# Design review: a minibinder against a Comamonas YqcC-like protein

The starting design was a 70-residue helical minibinder with no reliably predicted position on its target, a YqcC-like domain-containing protein from Comamonas.

Target sequence: MSDTAHTLRQLLLQLEAEMRTASLWSAVPPSEQAMASTMPFMYDTLHIEEWLQWVFVPRLHALLDADAALPSSCSVQPLAEHEWTHRMPQGQHATVLELLAQIDATLTQSA

Starting binder sequence: SLKDLSREERRRALREFIEAFGRRFEEAHPGEPNIKERMVRVLRRIAPEFFLFEGDPESYREFLEVLEEV

Here is the predicted structure of the unmutated complex.
Amino acid sequence: MSDTAHTLRQLLLQLEAEMRTASLWSAVPPSEQAMASTMPFMYDTLHIEEWLQWVFVPRLHALLDADAALPSSCSVQPLAEHEWTHRMPQGQHATVLELLAQIDATLTQSA
Amino acid sequence: SLKDLSREERRRALREFIEAFGRRFEEAHPGEPNIKERMVRVLRRIAPEFFLFEGDPESYREFLEVLEEV
């Protein structure tokens, strides 16, 4: 396993743990209809945390499990920051944002 | 993913995203001046890296074109 792949795996595990702590992780999956959206980030049907939990994280784990090529860049932290700063002004998401920044950086440097 | 759609479907999906983002942006910034210009600046910040993950260079170019129409 490459150093990048090991680092990404660990960051994804930490992301889930911190999203659970921040109450951003749910046991209830989005509806089939919501998951069928073709809009970027499924922005019309999912909150960003739902997209992270049910699309982004599983996709990256699947790429790692298959030893497949990883995306050569990633920038999800700025979108999450904008969305959560307005919805959660108390800052309970700060650690999650830091982990997203580290995932963005890890994927971007792997190019 | 955007790259699997026809050009017309991609442009529609991109326009719908920009409009949905704009509605949420306005709700988060009620009564603030220059709301559209501020929205565009945020979208331009996320656009290059977002589209490298979700799409391809063509989708990025199309996003910028649709954004200019807003």

All structures and outcomes were computed, not measured, and each effect came from comparing predicted interfaces. Every round altered the current lead, the best design up to that point, and was ranked against it.

## Binder position 53 and the first helix

Round 1 made F53Q in the binder's second helix, and the ranking stayed about level. Neither the aromatic ring nor the polar amide gave a dependable pose, so the starting design remained the current lead.

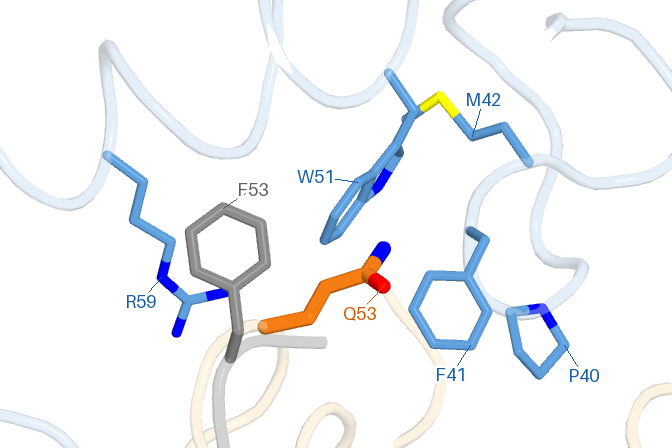
F53Q near target Phe41, Trp51 and Arg59, with the old binder overlaid on the new pose, the old side chain gray, the new one orange and target residues blue. In every panel, a dashed line is a polar contact in that particular model; some don't hold up in repeat predictions, and the text doesn't count them.

R24F/F53Y, in round 2, ranked lower. It replaced a charge on the first helix with a ring and added a hydroxyl on the second, but the binder's placement stayed too uncertain to explain the drop.

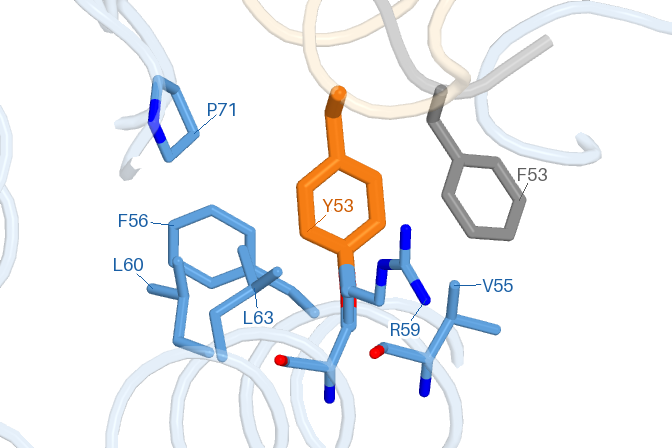
F53Y near target Phe56, Arg59, Leu60 and Pro71, with the old binder overlaid on the new pose.

Round 3 tried F17M, which also ranked lower. A flexible thioether took the place of a rigid ring on the first helix, with no trustworthy contacts to compare.

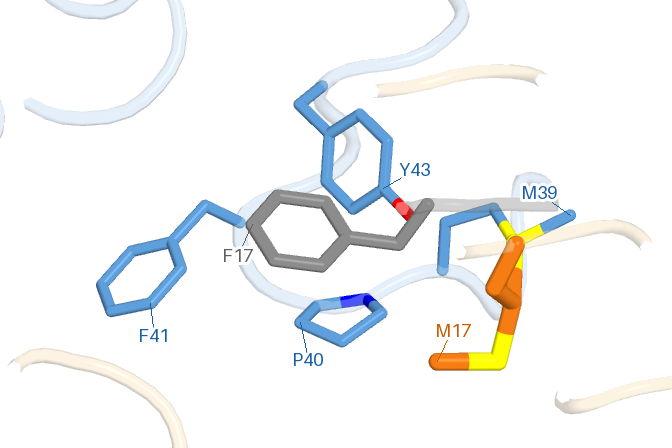
F17M beside target Met39, Pro40, Phe41 and Tyr43.

With F21M/F53H, round 4 ranked below the starting design too. Each helix lost a phenylalanine and the pose remained unresolved, so neither change could be singled out.

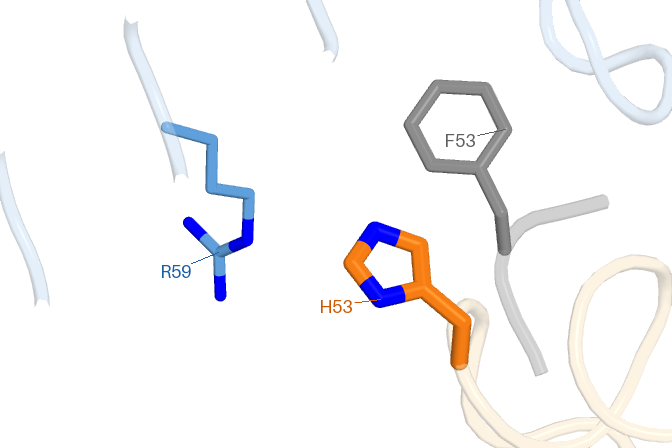
F53H near target Arg59, with the old binder overlaid on the new pose.

## The surface around target His82 and Tyr43

Round 5 introduced V42F, which ranked far higher and became the current lead. The binder now had a well-defined pose, with Phe42 on its second helix resting against target Pro78, Leu79 and His82. The ring probably reached across this largely nonpolar helical patch in a way the short valine could not.

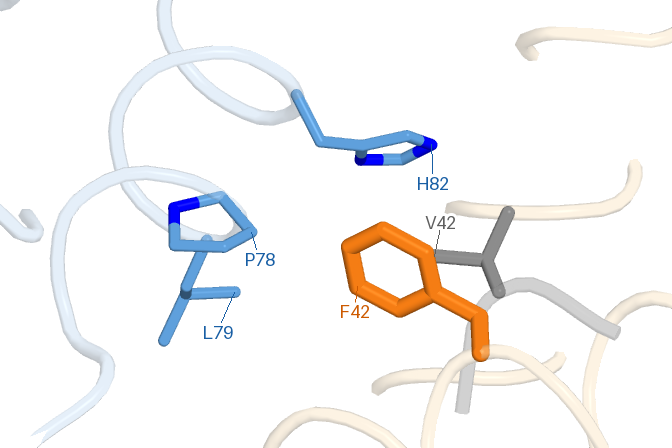
V42F beside target Pro78, Leu79 and His82.

F21W ranked far lower in round 6. Binder Phe21 had lain against target Tyr43 and His82, whereas the tryptophan variant could not be placed reliably. The larger indole may have been too bulky for the space by those two rings.

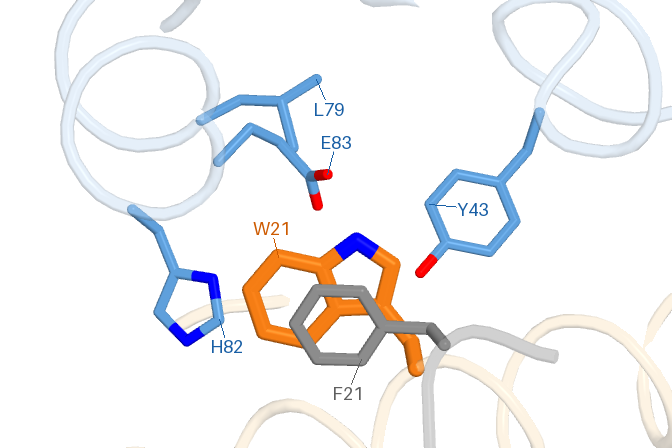
F21W among target Tyr43, Leu79, His82 and Glu83.

In round 7, F25M lowered the ranking. Phe25 on the binder's first helix had packed against target His82, which methionine only grazed. Elsewhere, binder Arg24, Arg45 and Ile46 gained contacts with target Tyr43, Ser75 and Phe41, respectively, but these apparently did not make up for the lost ring packing.

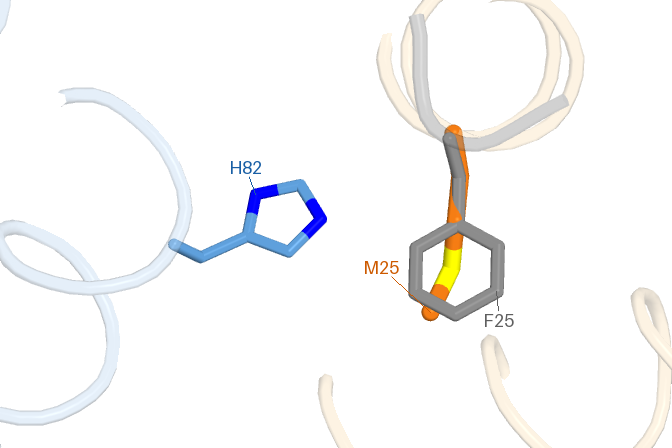
F25M next to target His82.

Round 8, A20Y, ranked far lower. The methyl group of binder Ala20 had sat against target Tyr43, and with tyrosine there the pose became uncertain. The first helix probably passed too close to the target at this point to admit a large ring.

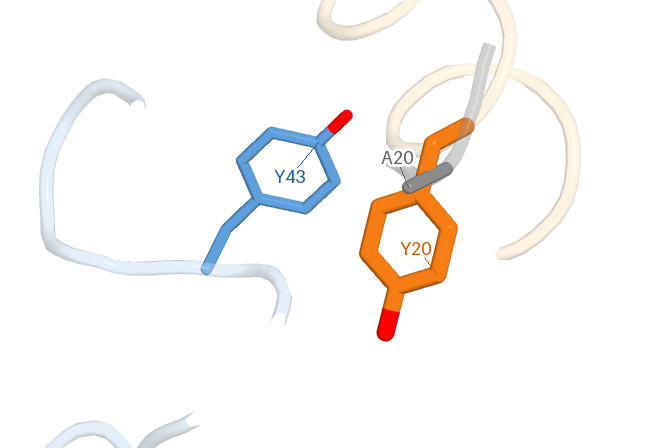
A20Y next to target Tyr43.

F42W followed in round 9 and ranked far below the current lead. Tryptophan kept the contacts with target Pro78 and His82, but both it and binder Ile46 lost touch with target Leu79. Taken with round 5, this suggested a narrow size preference, with valine too small and tryptophan too large to seat well.

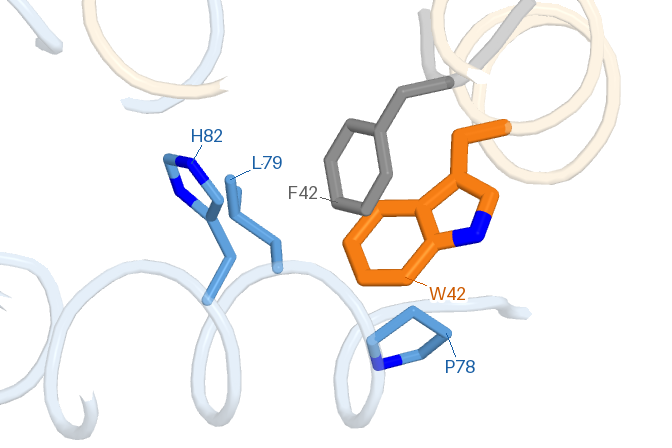
F42W beside target Pro78, Leu79 and His82.

## The target loops around Pro40 and Ser75

Round 10 tested E49Y and left the ranking essentially unchanged. Binder Glu49 had lain along target Ser73, Cys74 and Ser75, hydrogen bonding to Ser73 and the Cys74 backbone. Tyrosine instead met target Pro40, Phe41 and Trp51 and bonded to the Phe41 backbone, while binder Arg45 and Ile46 also gained contacts. One set of interactions seemed to offset the other, and the change was not kept.

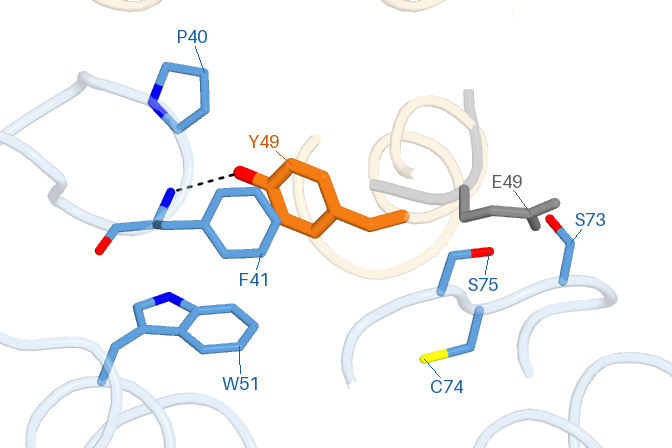
E49Y with target Pro40, Phe41, Trp51 and Ser73 through Ser75.

A13V/F50H ranked far higher in round 11, and both changes were carried forward. Binder Ala13 had only brushed target Thr38, Met39 and Pro40, whereas the larger valine packed against Met39, a natural nonpolar partner. Binder His50 retained the phenylalanine's contacts with target Pro40 and Phe41 but gave up Trp51. Binder Arg24 also gained a hydrogen bond to target Tyr43, and binder Ile46 reached target Phe41. Neither change was tested alone, so the credit belonged to the pair.

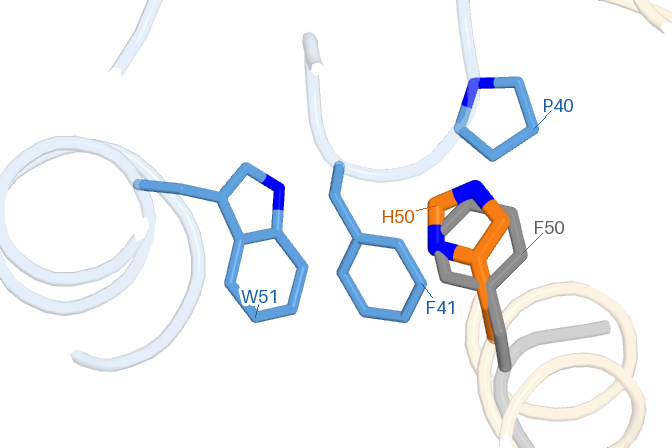
F50H beside target Pro40, Phe41 and Trp51.

Round 12 combined F21Q/F53Y and ranked far lower. Binder Phe21 had touched target Tyr43 and His82, and binder Phe53 had covered target Phe56, Arg59, Leu60 and Pro71. With both positions more polar, no dependable pose remained. Disrupted nonpolar packing was a plausible cause, at either site or both.

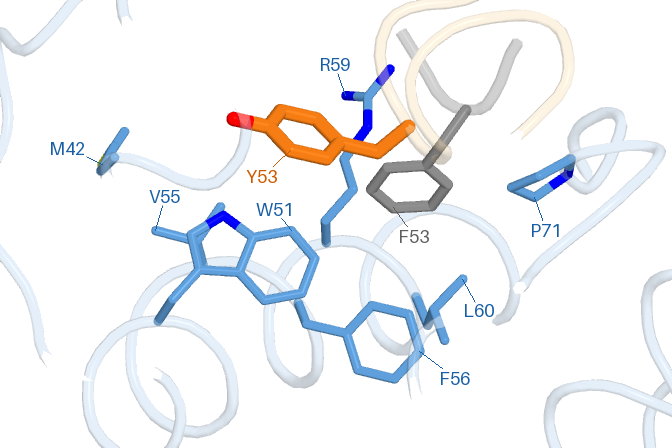
F53Y among target Phe56, Arg59, Leu60 and Pro71.

In round 13, V13A/H50Y sent the ranking far lower. Back at alanine, binder position 13 merely skimmed target Thr38 and Met39, while binder Tyr50 met target Pro40 and Phe41 as histidine had. The cost could have come from the lost valine packing, the larger ring at position 50, or both.

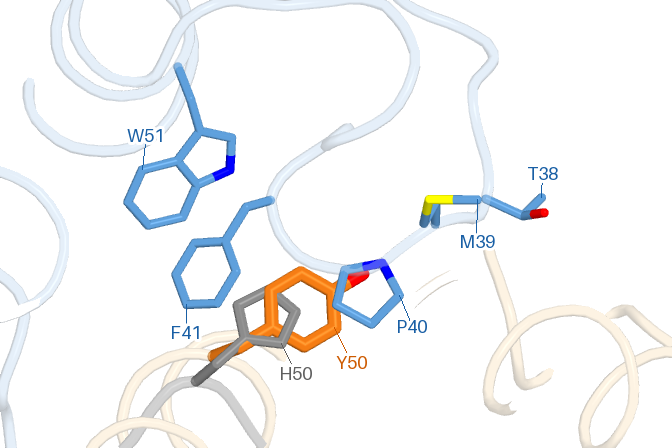
H50Y with target Thr38 through Phe41 and Trp51.

E16F/R45V, in round 14, likewise ranked far lower. Binder Glu16 had made only glancing contact with target Met39, and binder Arg45 had leaned on target Pro78. Replacing both charged residues with hydrophobic ones left the placement in doubt, with no reliable new contacts to show why.

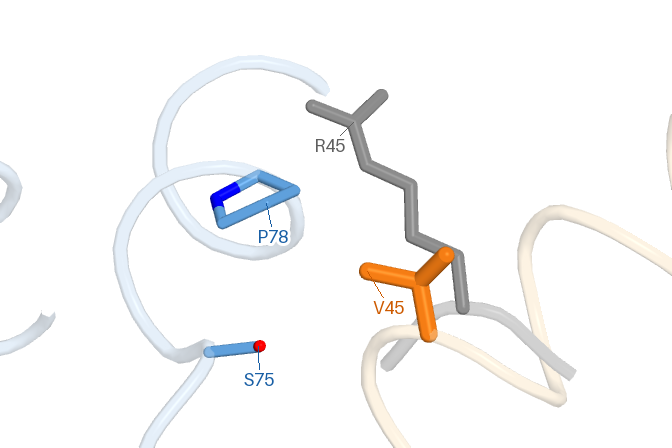
R45V near target Ser75 and Pro78.

Round 15 made E49S, which ranked higher and joined the current lead. Binder Glu49 had by then been lying along target Ser73 through Ser75 without its earlier hydrogen bonds. Serine touched target Phe41 and hydrogen bonded to the target Ser75 backbone, although binder Ala28 lost contact with target His86. Tyrosine had also found a backbone partner, without benefit in an earlier lead, so serine's small size may have mattered along with its hydroxyl.

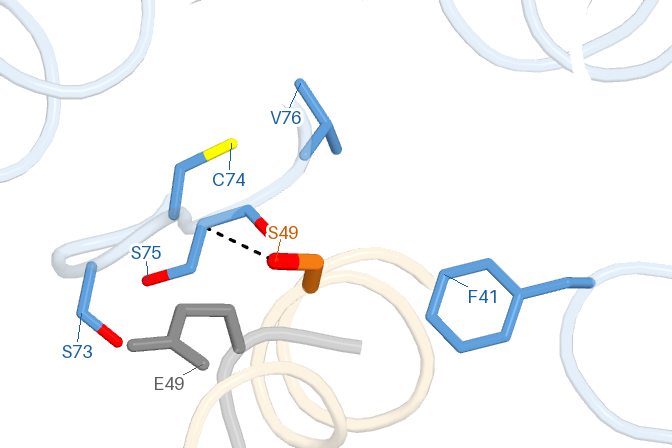
E49S with target Phe41 and Ser73 through Val76.

## The target helices around Leu79 and Phe56

R45Y/I46M ranked lower in round 16. Binder Tyr45 packed against target Ser75 and Pro78 but lacked the backbone hydrogen bond to Ser75 seen with arginine. Binder Met46 kept isoleucine's partners, target Phe41 and Leu79. Elsewhere, binder Ala28 regained target His86 while binder Phe51 lost target Pro40. The losses may have outweighed the gains, though the two changes were never separated.

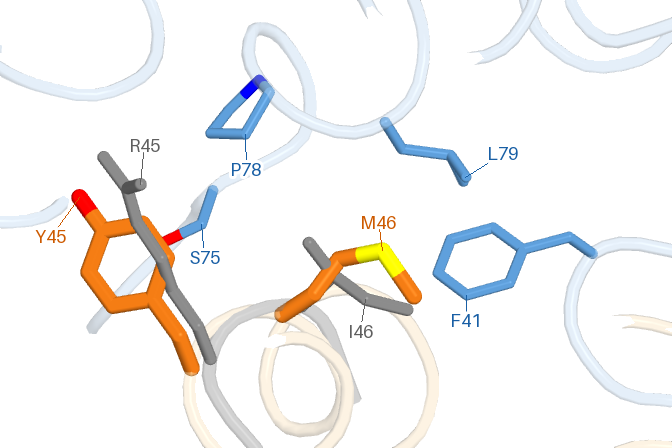
R45Y/I46M beside target Phe41, Ser75, Pro78 and Leu79.

In round 17, F53L ranked higher and was kept. Leucine preserved the ring's contacts with target Phe56, Arg59, Leu60 and Pro71 and added Trp51, while neighboring binder Leu52 gained target Pro71 and Ser73. A smaller, branched hydrophobic side chain probably let this end of the helix settle more closely. Glutamine had made no difference here, but in a design that lacked a defined pose.

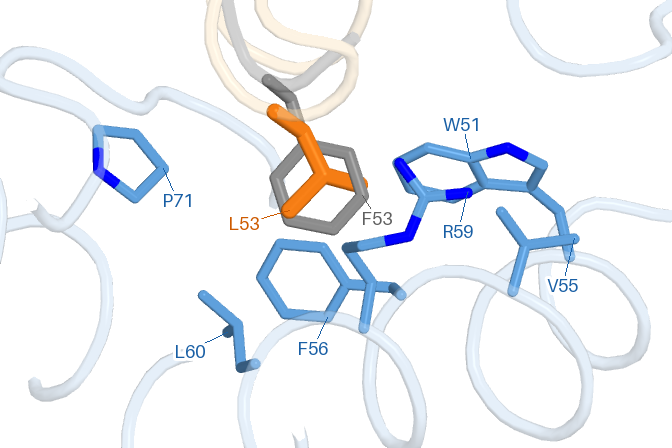
F53L among target Trp51, Phe56, Arg59, Leu60 and Pro71.

## The whole interface

The best design overall carried A13V/V42F/E49S/F50H/F53L. It ranked far higher than the starting design, and its interface was predicted with confidence.

Final binder sequence: SLKDLSREERRRVLREFIEAFGRRFEEAHPGEPNIKERMVRFLRRIAPSHFLLEGDPESYREFLEVLEEV

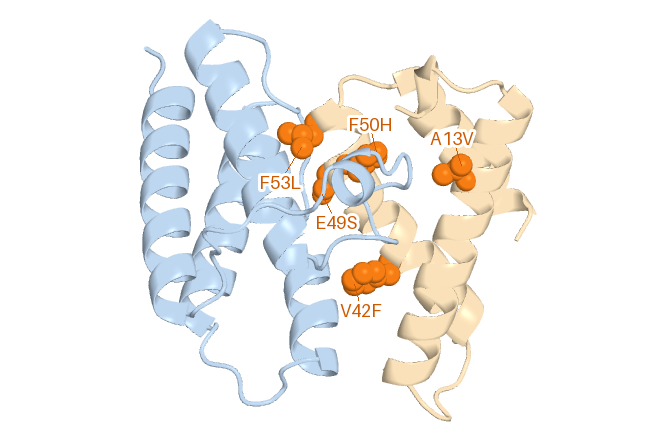
The whole final complex, with the target pale blue, the binder pale orange and side chains that differ from the start as orange spheres.

The predictions favored closely sized, mostly nonpolar side chains across three target surfaces. Against target Pro78, Leu79 and His82, the clearest preference was phenylalanine at binder position 42, with binder Phe21 and Phe25 also surrounding His82. Nearby, binder Arg24 hydrogen bonded to target Tyr43 and formed a salt bridge with target Glu83.

Along the target loop from Thr38 to Tyr43, the predictions favored an aromatic ring at binder position 17, a small residue at 20, and Val13 with His50 as a pair. In the final model, binder His50 hydrogen bonded to the target Phe41 backbone. The binder's nonpolar Ile46 and small, polar Ser49 linked that loop to target Leu79 and Ser75, respectively. On the third surface, around target Trp51, Phe56 and Leu60, leucine was preferred to phenylalanine at binder position 53.

The predictions disfavored tryptophan at binder positions 21 and 42, tyrosine at 20, and methionine in place of the rings at 17 and 25. Both variants that replaced binder Arg45 also ranked lower, though each carried a second change. Extra contacts did not by themselves raise the ranking, and the fit of each side chain appeared to matter more for predicted binding.